# Fitting an antibody Fv to the charged loops of MazF

This site on the bacterial mRNA interferase MazF poses a mixed chemical problem. Lysines, arginines and an aspartate lie among hydroxyl groups and small nonpolar patches, so a binder has to cover the greasy parts while compensating the polar groups for the water it displaces.

Target sequence: MRGSLITVAIRGDFGKPRPALVIQANQFSEHTSITVLPITSTLIAAPLLRVTIEPNSENGLLKPSQVMIDKIVTVRCDKISSIFGYIHTDEMIQIERCLAVFLGIVK

Starting Fv: VH: QVQLVQSGAEVKKPGASVKVSCKGSGYDFKRYSIHWVRQAPGQRLEWIGEIIPELGTAKYNQKFKGRVTLTVDISASTAYMELSSLRSEDTAVYYCARQYYYNVREFDIWGQGTLVTVSS VL: DVVMTQSPLSLPVTPGEPASISCRSSQSLLHWDGNNLLNWYLQKPGQSPQLLIYGASDRFSGVPDRFSGSGSGTDFTLKISRVEAEDVGVYYCMQDLEELLTFGQGTKVEIK

All structures and binding effects here are computed predictions, and none comes from an experiment. H: and L: mark the antibody's heavy and light chains, and residues without a prefix belong to MazF. Numbering runs sequentially along each chain. Each variant is built on and compared with the current lead, initially the starting Fv.

## Variant 1: H:N103W, L:D33M and L:D96E

H:N103 in CDR-H3 hydrogen-bonds to T40 and T42 and rests against R18. L:D33 in CDR-L1 forms a salt bridge with R18 and touches M68, while the backbone of L:D96 in CDR-L3 hydrogen-bonds to K16. With all three replaced, the modelled interface deteriorates sharply. No reliable pose emerges; lost polar pairing is a plausible cause, but no single replacement can be blamed.

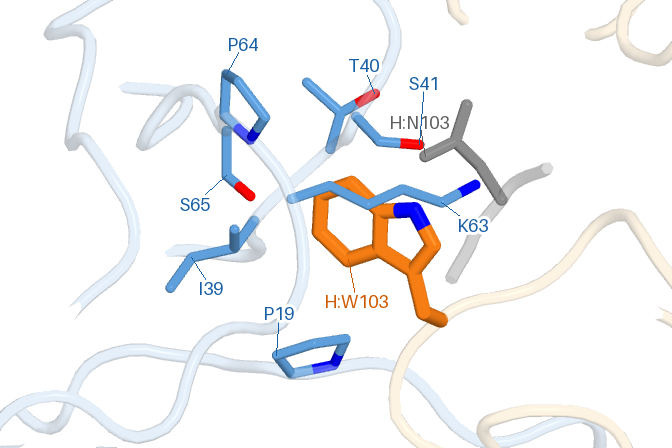
H:N103W is laid onto the earlier pose near T40, S41 and K63, with the old side chain gray, the new one orange and target residues blue. These views use one predicted model apiece and draw its polar contacts as dashes; the discussion ignores those that don't recur across predictions.

## Variant 2: H:I52V, H:N103R and L:L97F

H:I52 in CDR-H2 lies against P17, H:N103 bonds to T40 and T42, and L:L97 in CDR-L3 grazes F14 and K16. This combination is expected to be a much weaker binder. Its contacts are uncertain, though an arginine placed near R18 could add repulsion.

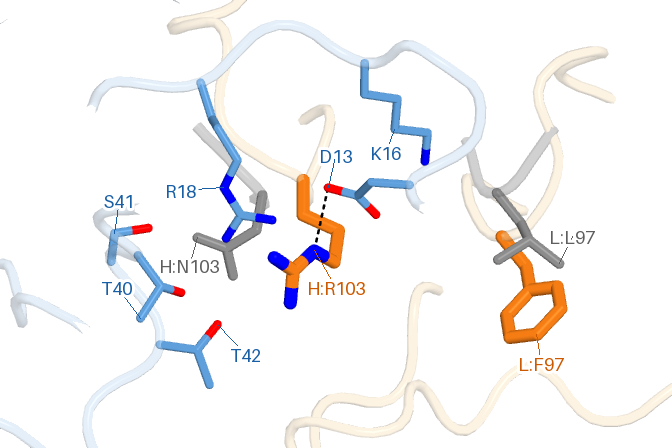
H:N103R and L:L97F are shown with K16, R18, T40 and T42.

## Variant 3: H:Y101R

The ring of H:Y101 in CDR-H3 covers T7 and P17. Arginine here is predicted to be very harmful. The variant cannot be placed with confidence, but aromatic rings sit well against proline, and a flexible cation is probably a poor substitute.

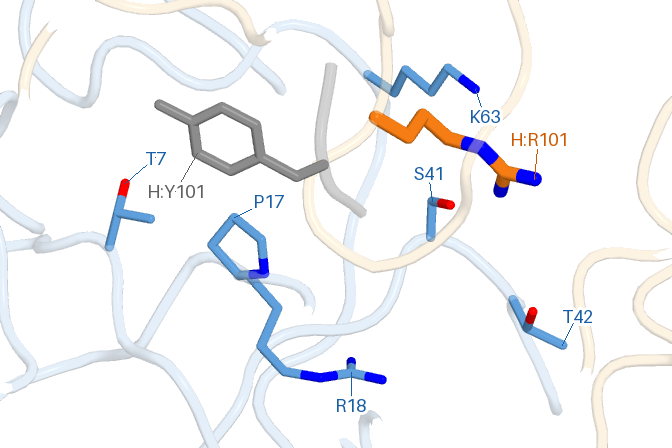
H:Y101R is overlaid on the earlier pose beside T7, P17 and R18.

## Variant 4: H:R105N

H:R105 in CDR-H3 leans on K16, bringing like charges together. With asparagine, the modelled interaction gets weaker. There is no dependable pose, but the arginine apparently contributes more than the repulsion costs.

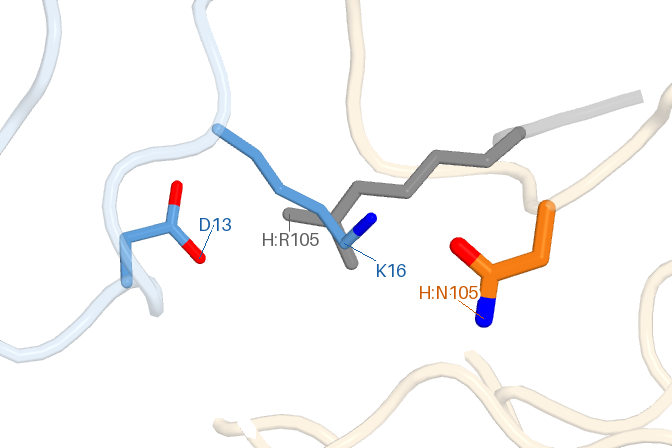
H:R105N is shown with D13 and K16.

## Variant 5: H:R105S, H:E106K and L:L97K

H:R105 contacts K16, its neighbor H:E106 forms a salt bridge with K63, and L:L97 brushes F14 and K16. The modelled interface deteriorates. The geometry is unresolved, although adding lysines near the target's own lysines is a likely liability.

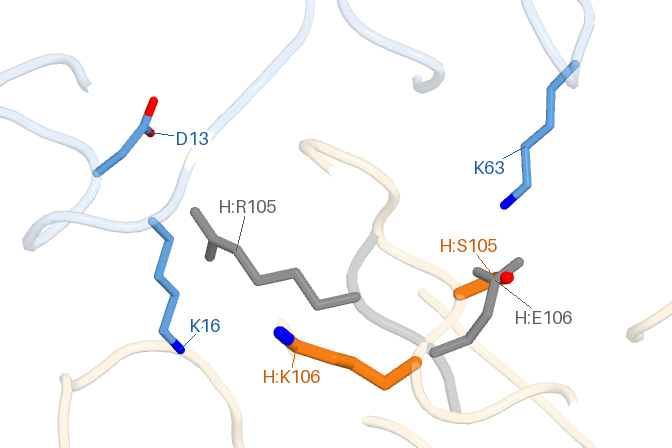
H:R105S and H:E106K are laid onto the earlier pose with D13, K16 and K63.

## Variant 6: H:Y32F, H:Y101R and L:D33T

H:Y32 in CDR-H1 sits against L62, H:Y101 against T7 and P17, and L:D33 pairs with R18. A much weaker binder is expected, with no trustworthy pose. H:Y101R is already very harmful alone in the model, so this says little about the other two replacements.

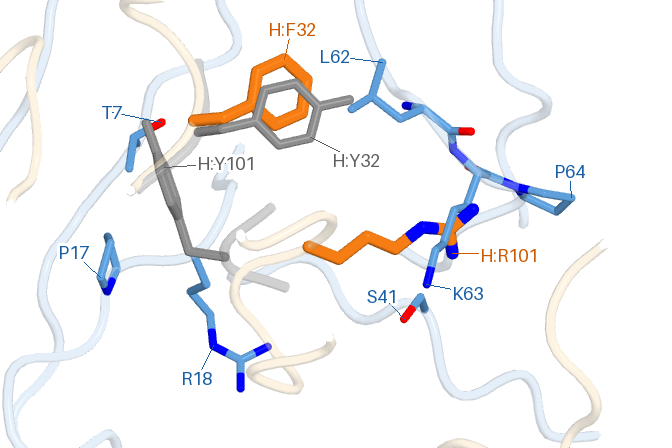
H:Y101R and H:Y32F are overlaid on the earlier pose near T7, P17 and L62.

## Variant 7: H:R31I

H:R31 in CDR-H1 hydrogen-bonds to the backbone of G60 and lies against F84. The modelled interaction gets far weaker with isoleucine. New contacts cannot be assigned, but the short, branched side chain cannot donate that hydrogen bond, which may explain the loss.

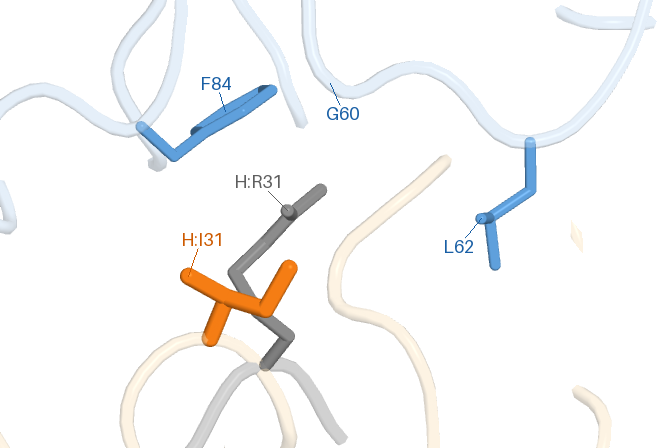
H:R31I is shown with G60, L62 and F84.

## Variant 8: H:V104H

H:V104 in CDR-H3 makes only glancing contact with T42. Histidine is predicted to be very harmful and leaves the pose uncertain. So light a contact does not explain so large an effect.

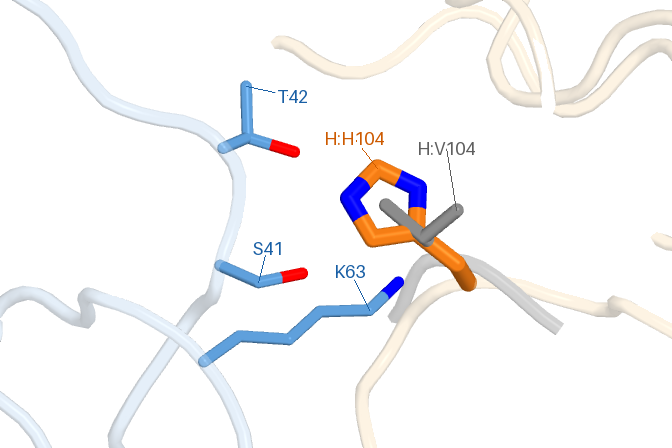
H:V104H appears beside S41, T42 and K63.

## Variant 9: H:Y100L, H:N103S and L:D33M

H:Y100 in CDR-H3 rests on L62, H:N103 bonds to T40 and T42, and L:D33 pairs with R18. The modelled interface deteriorates greatly, and no clear placement results. As in variant 1, H:N103 and L:D33 go together, which suggests their polar contacts matter without separating their roles.

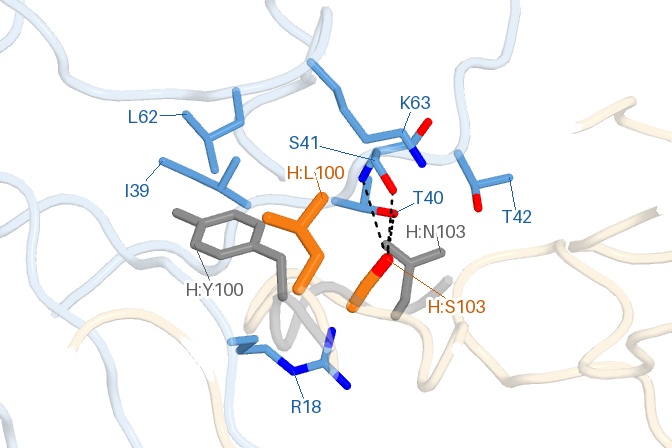
H:N103S and H:Y100L are shown with R18, T40, T42 and L62.

## Variant 10: H:Y102H

H:Y102 in CDR-H3 nestles among P19, T40, S41 and K63 and hydrogen-bonds to S65. Histidine is predicted to be harmless but offers no clear gain, so the current lead stays. The smaller ring only skims P17, S41 and K63, suggesting that the tyrosine's broad contact is dispensable.

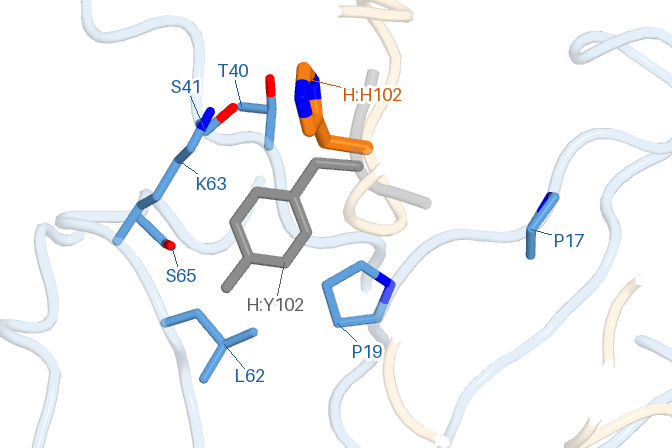
H:Y102H is shown among P17, P19, S41, K63 and S65.

## Variant 11: H:Y102W, H:R105L and L:N35I

H:Y102 sits by P19 and K63, H:R105 meets K16, and L:N35 in CDR-L1 touches T42. Together, these replacements make the modelled interaction much weaker. Without a reliable pose, crowding by tryptophan and loss of the arginine are only candidate explanations.

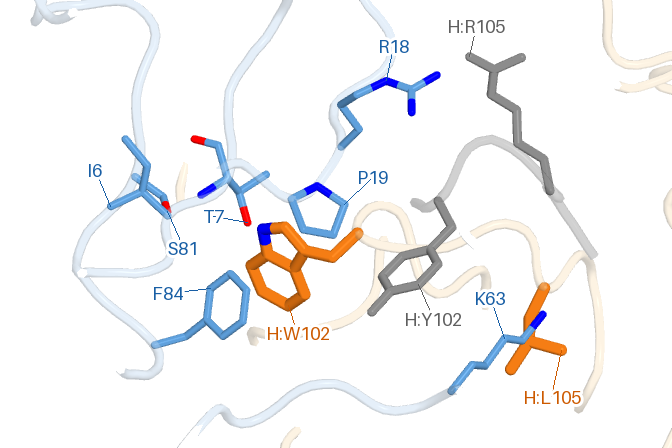
H:Y102W and H:R105L are laid onto the earlier pose with T7, R18, P19 and K63.

## Variant 12: H:Y101D

Aspartate takes the place of the ring covering T7 and P17. The result is expected to be a far weaker binder, and its placement is unclear. Since either charge fares badly here, the missing aromatic surface is the likeliest common cause.

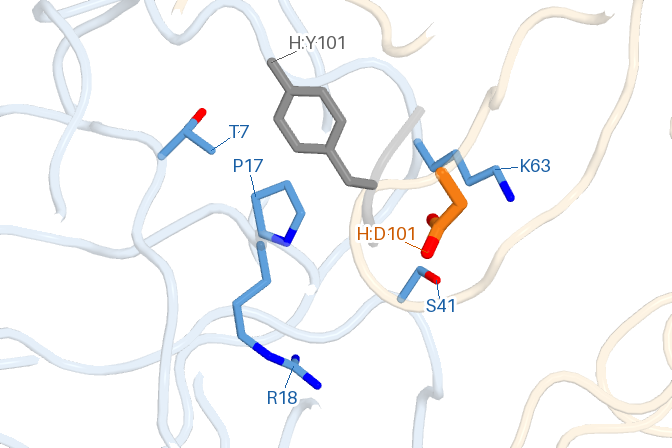
H:Y101D is overlaid on the earlier pose near T7, P17 and R18.

## Variant 13: H:L55F

H:L55 in CDR-H2 touches S81. With phenylalanine the modelled interface improves, and this variant becomes the current lead. The ring keeps S81 and also reaches V8, P17, K79 and I80. It probably covers this largely nonpolar patch more fully than leucine, outweighing the loss of the L:D96 backbone hydrogen bond to K16.

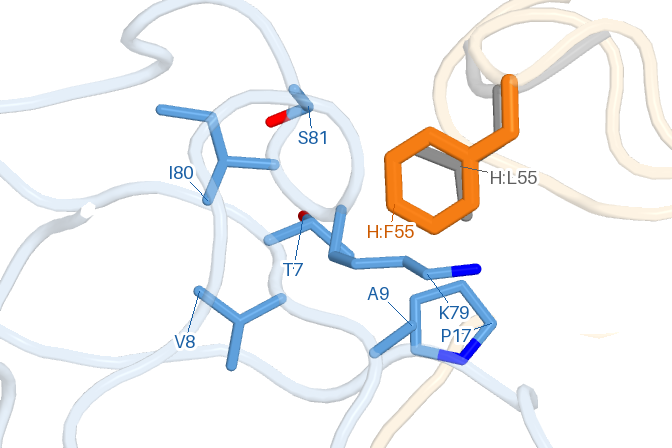
H:L55F is shown with V8, P17, K79, I80 and S81.

## Variant 14: H:Y102D

In the current lead, H:Y102 contacts P19, S41 and K63 and hydrogen-bonds to S65. Aspartate is predicted to be helpful and is carried forward. It forms a salt bridge with K63, while elsewhere the charge of H:R105 no longer sits close to K16. Histidine gives up much of the packing with no net change, so the gain here plausibly comes from charge pairing.

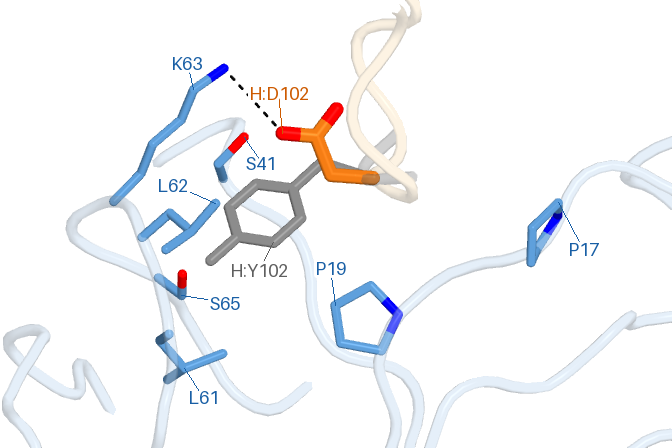
H:Y102D appears with P19, S41, K63 and S65.

## Variant 15: H:Y100P, L:G34E and L:N35S

H:Y100 lies against L62; in CDR-L1, L:G34 has no persistent target contact and L:N35 touches T42. This variant is expected to be a stronger binder, and all three replacements join the current lead.

H:P100 only grazes L62, L:E34 brushes T42 and I44, and L:S35 still meets T42. H:D102 also gains a hydrogen bond to S41. Proline may settle CDR-H3 into a useful shape, and glutamate may suit the basic surface, but neither effect is isolated.

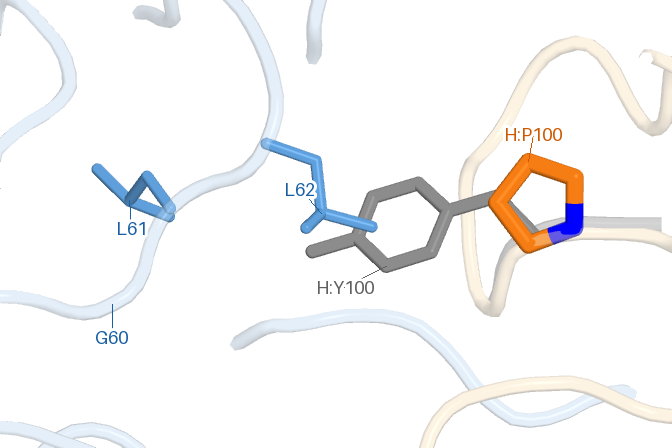
H:Y100P is shown beside G60, L61 and L62.

## Variant 16: H:V104H

H:V104 now lightly touches S41, T42 and K63. With histidine in this background, the modelled interaction gets weaker, so valine stays.

H:H104 hydrogen-bonds to T42, and the backbones of H:D102 and H:N103 gain bonds to P17 and K16, respectively. However, H:E50 loses its salt bridge with K16, H:K59 and H:R105 lose their bonds to the backbones of F14 and D13, and the charge of H:R105 again approaches K16. The larger residue seems to rearrange the interface at a net cost.

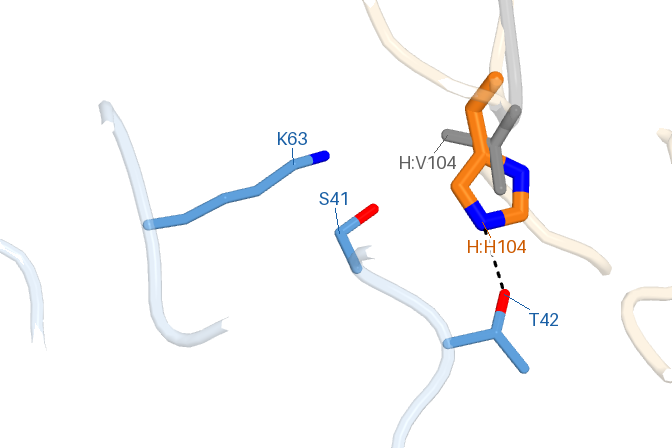
H:V104H is shown with S41, T42 and K63.

## Variant 17: H:R105E

In the current lead, H:R105 forms a salt bridge with D13, hydrogen-bonds to its backbone and lies along K16. Reversing the charge is predicted to be very harmful. Glutamate finds no lasting partner, and the salt bridge between H:E50 and K16 disappears, although the L:D33 backbone gains a bond to R50. Pairing with D13 probably matters more here than matching the charge of K16.

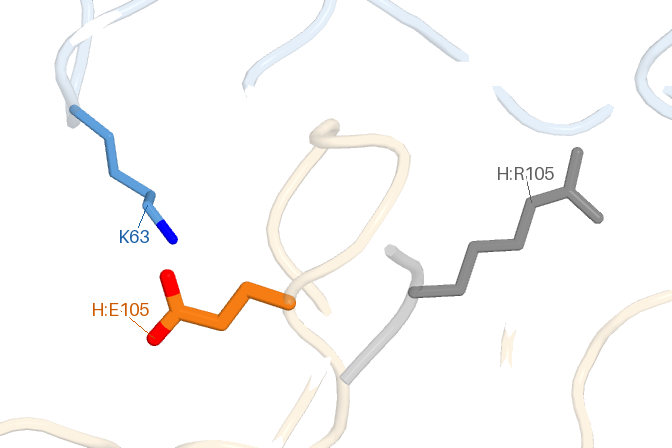
H:R105E is shown with K63, the old binder laid onto the new pose.

## Variant 18: H:E106T, L:H31N and L:L97W

H:E106 pairs with K63, L:H31 in CDR-L1 hydrogen-bonds to D13, and L:L97 skims F14. The modelled interface deteriorates, and the current lead is kept. H:T106 has no stable contact, L:N31 only brushes G12, D13 and R18, and L:W97 still just skims F14. H:R105 also loses its bond to the D13 backbone. The likely cause is the combined loss of polar contacts with little new packing in return.

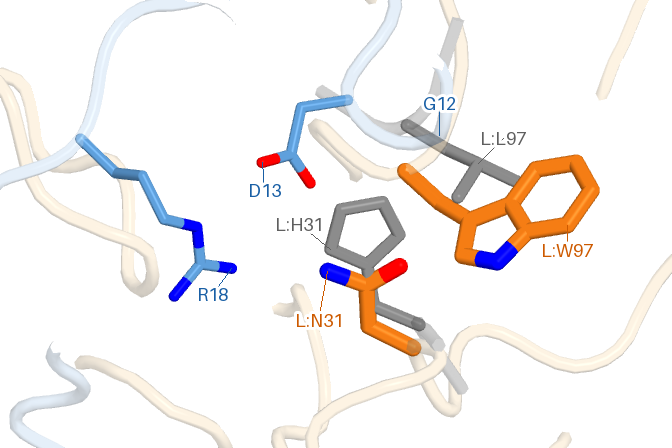
L:H31N and L:L97W are shown with G12, D13 and R18.

## The resulting design

The overall best is variant 15, which carries H:L55F, H:Y100P, H:Y102D, L:G34E and L:N35S. It has a confidently modelled interface and is expected to be a much stronger binder than the starting Fv.

Final Fv: VH: QVQLVQSGAEVKKPGASVKVSCKGSGYDFKRYSIHWVRQAPGQRLEWIGEIIPEFGTAKYNQKFKGRVTLTVDISASTAYMELSSLRSEDTAVYYCARQPYDNVREFDIWGQGTLVTVSS VL: DVVMTQSPLSLPVTPGEPASISCRSSQSLLHWDESNLLNWYLQKPGQSPQLLIYGASDRFSGVPDRFSGSGSGTDFTLKISRVEAEDVGVYYCMQDLEELLTFGQGTKVEIK

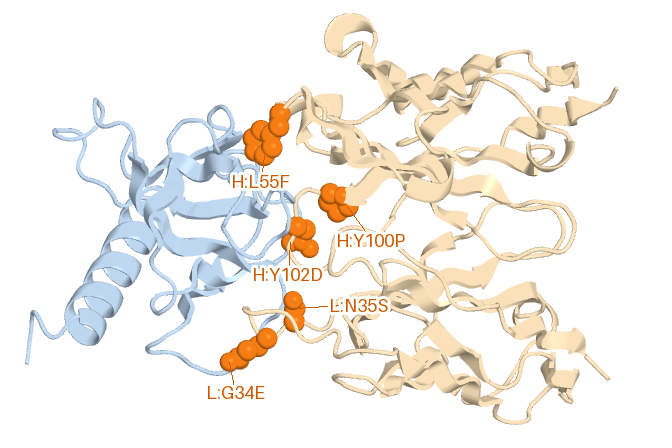
The whole final complex is shown with MazF pale blue, the Fv pale orange and the side chains that differ from the start as orange spheres.

## What MazF wants from a binder

The predictions favor charges matched to individual partners. H:D102 and H:E106 pair with K63, H:E50 and L:D96 with K16, and L:D33 with R18. D13 calls for a cation and hydrogen-bond donors, supplied by H:R105, L:H31 and L:W32.

They also favor aromatic rings on the nonpolar patches: H:F55 against P17, K79 and I80, and H:Y101 against T7 and P17. L:W32 spreads over I10, R18, P38 and K71, although no variant tests it. A compact amide at H:N103 suits T40, S41 and T42, with the caveat that it is only ever replaced in combination. The long side chain of H:R31 serves both the G60 backbone and F84. H:P100, L:E34 and L:S35 are favored as a set.

The models argue against a charged residue in place of H:Y101, histidine in place of H:V104, isoleucine in place of H:R31, and removing H:R105 merely because a lysine is nearby. The combined replacements also caution against stripping away the acidic partners of R18 and K63.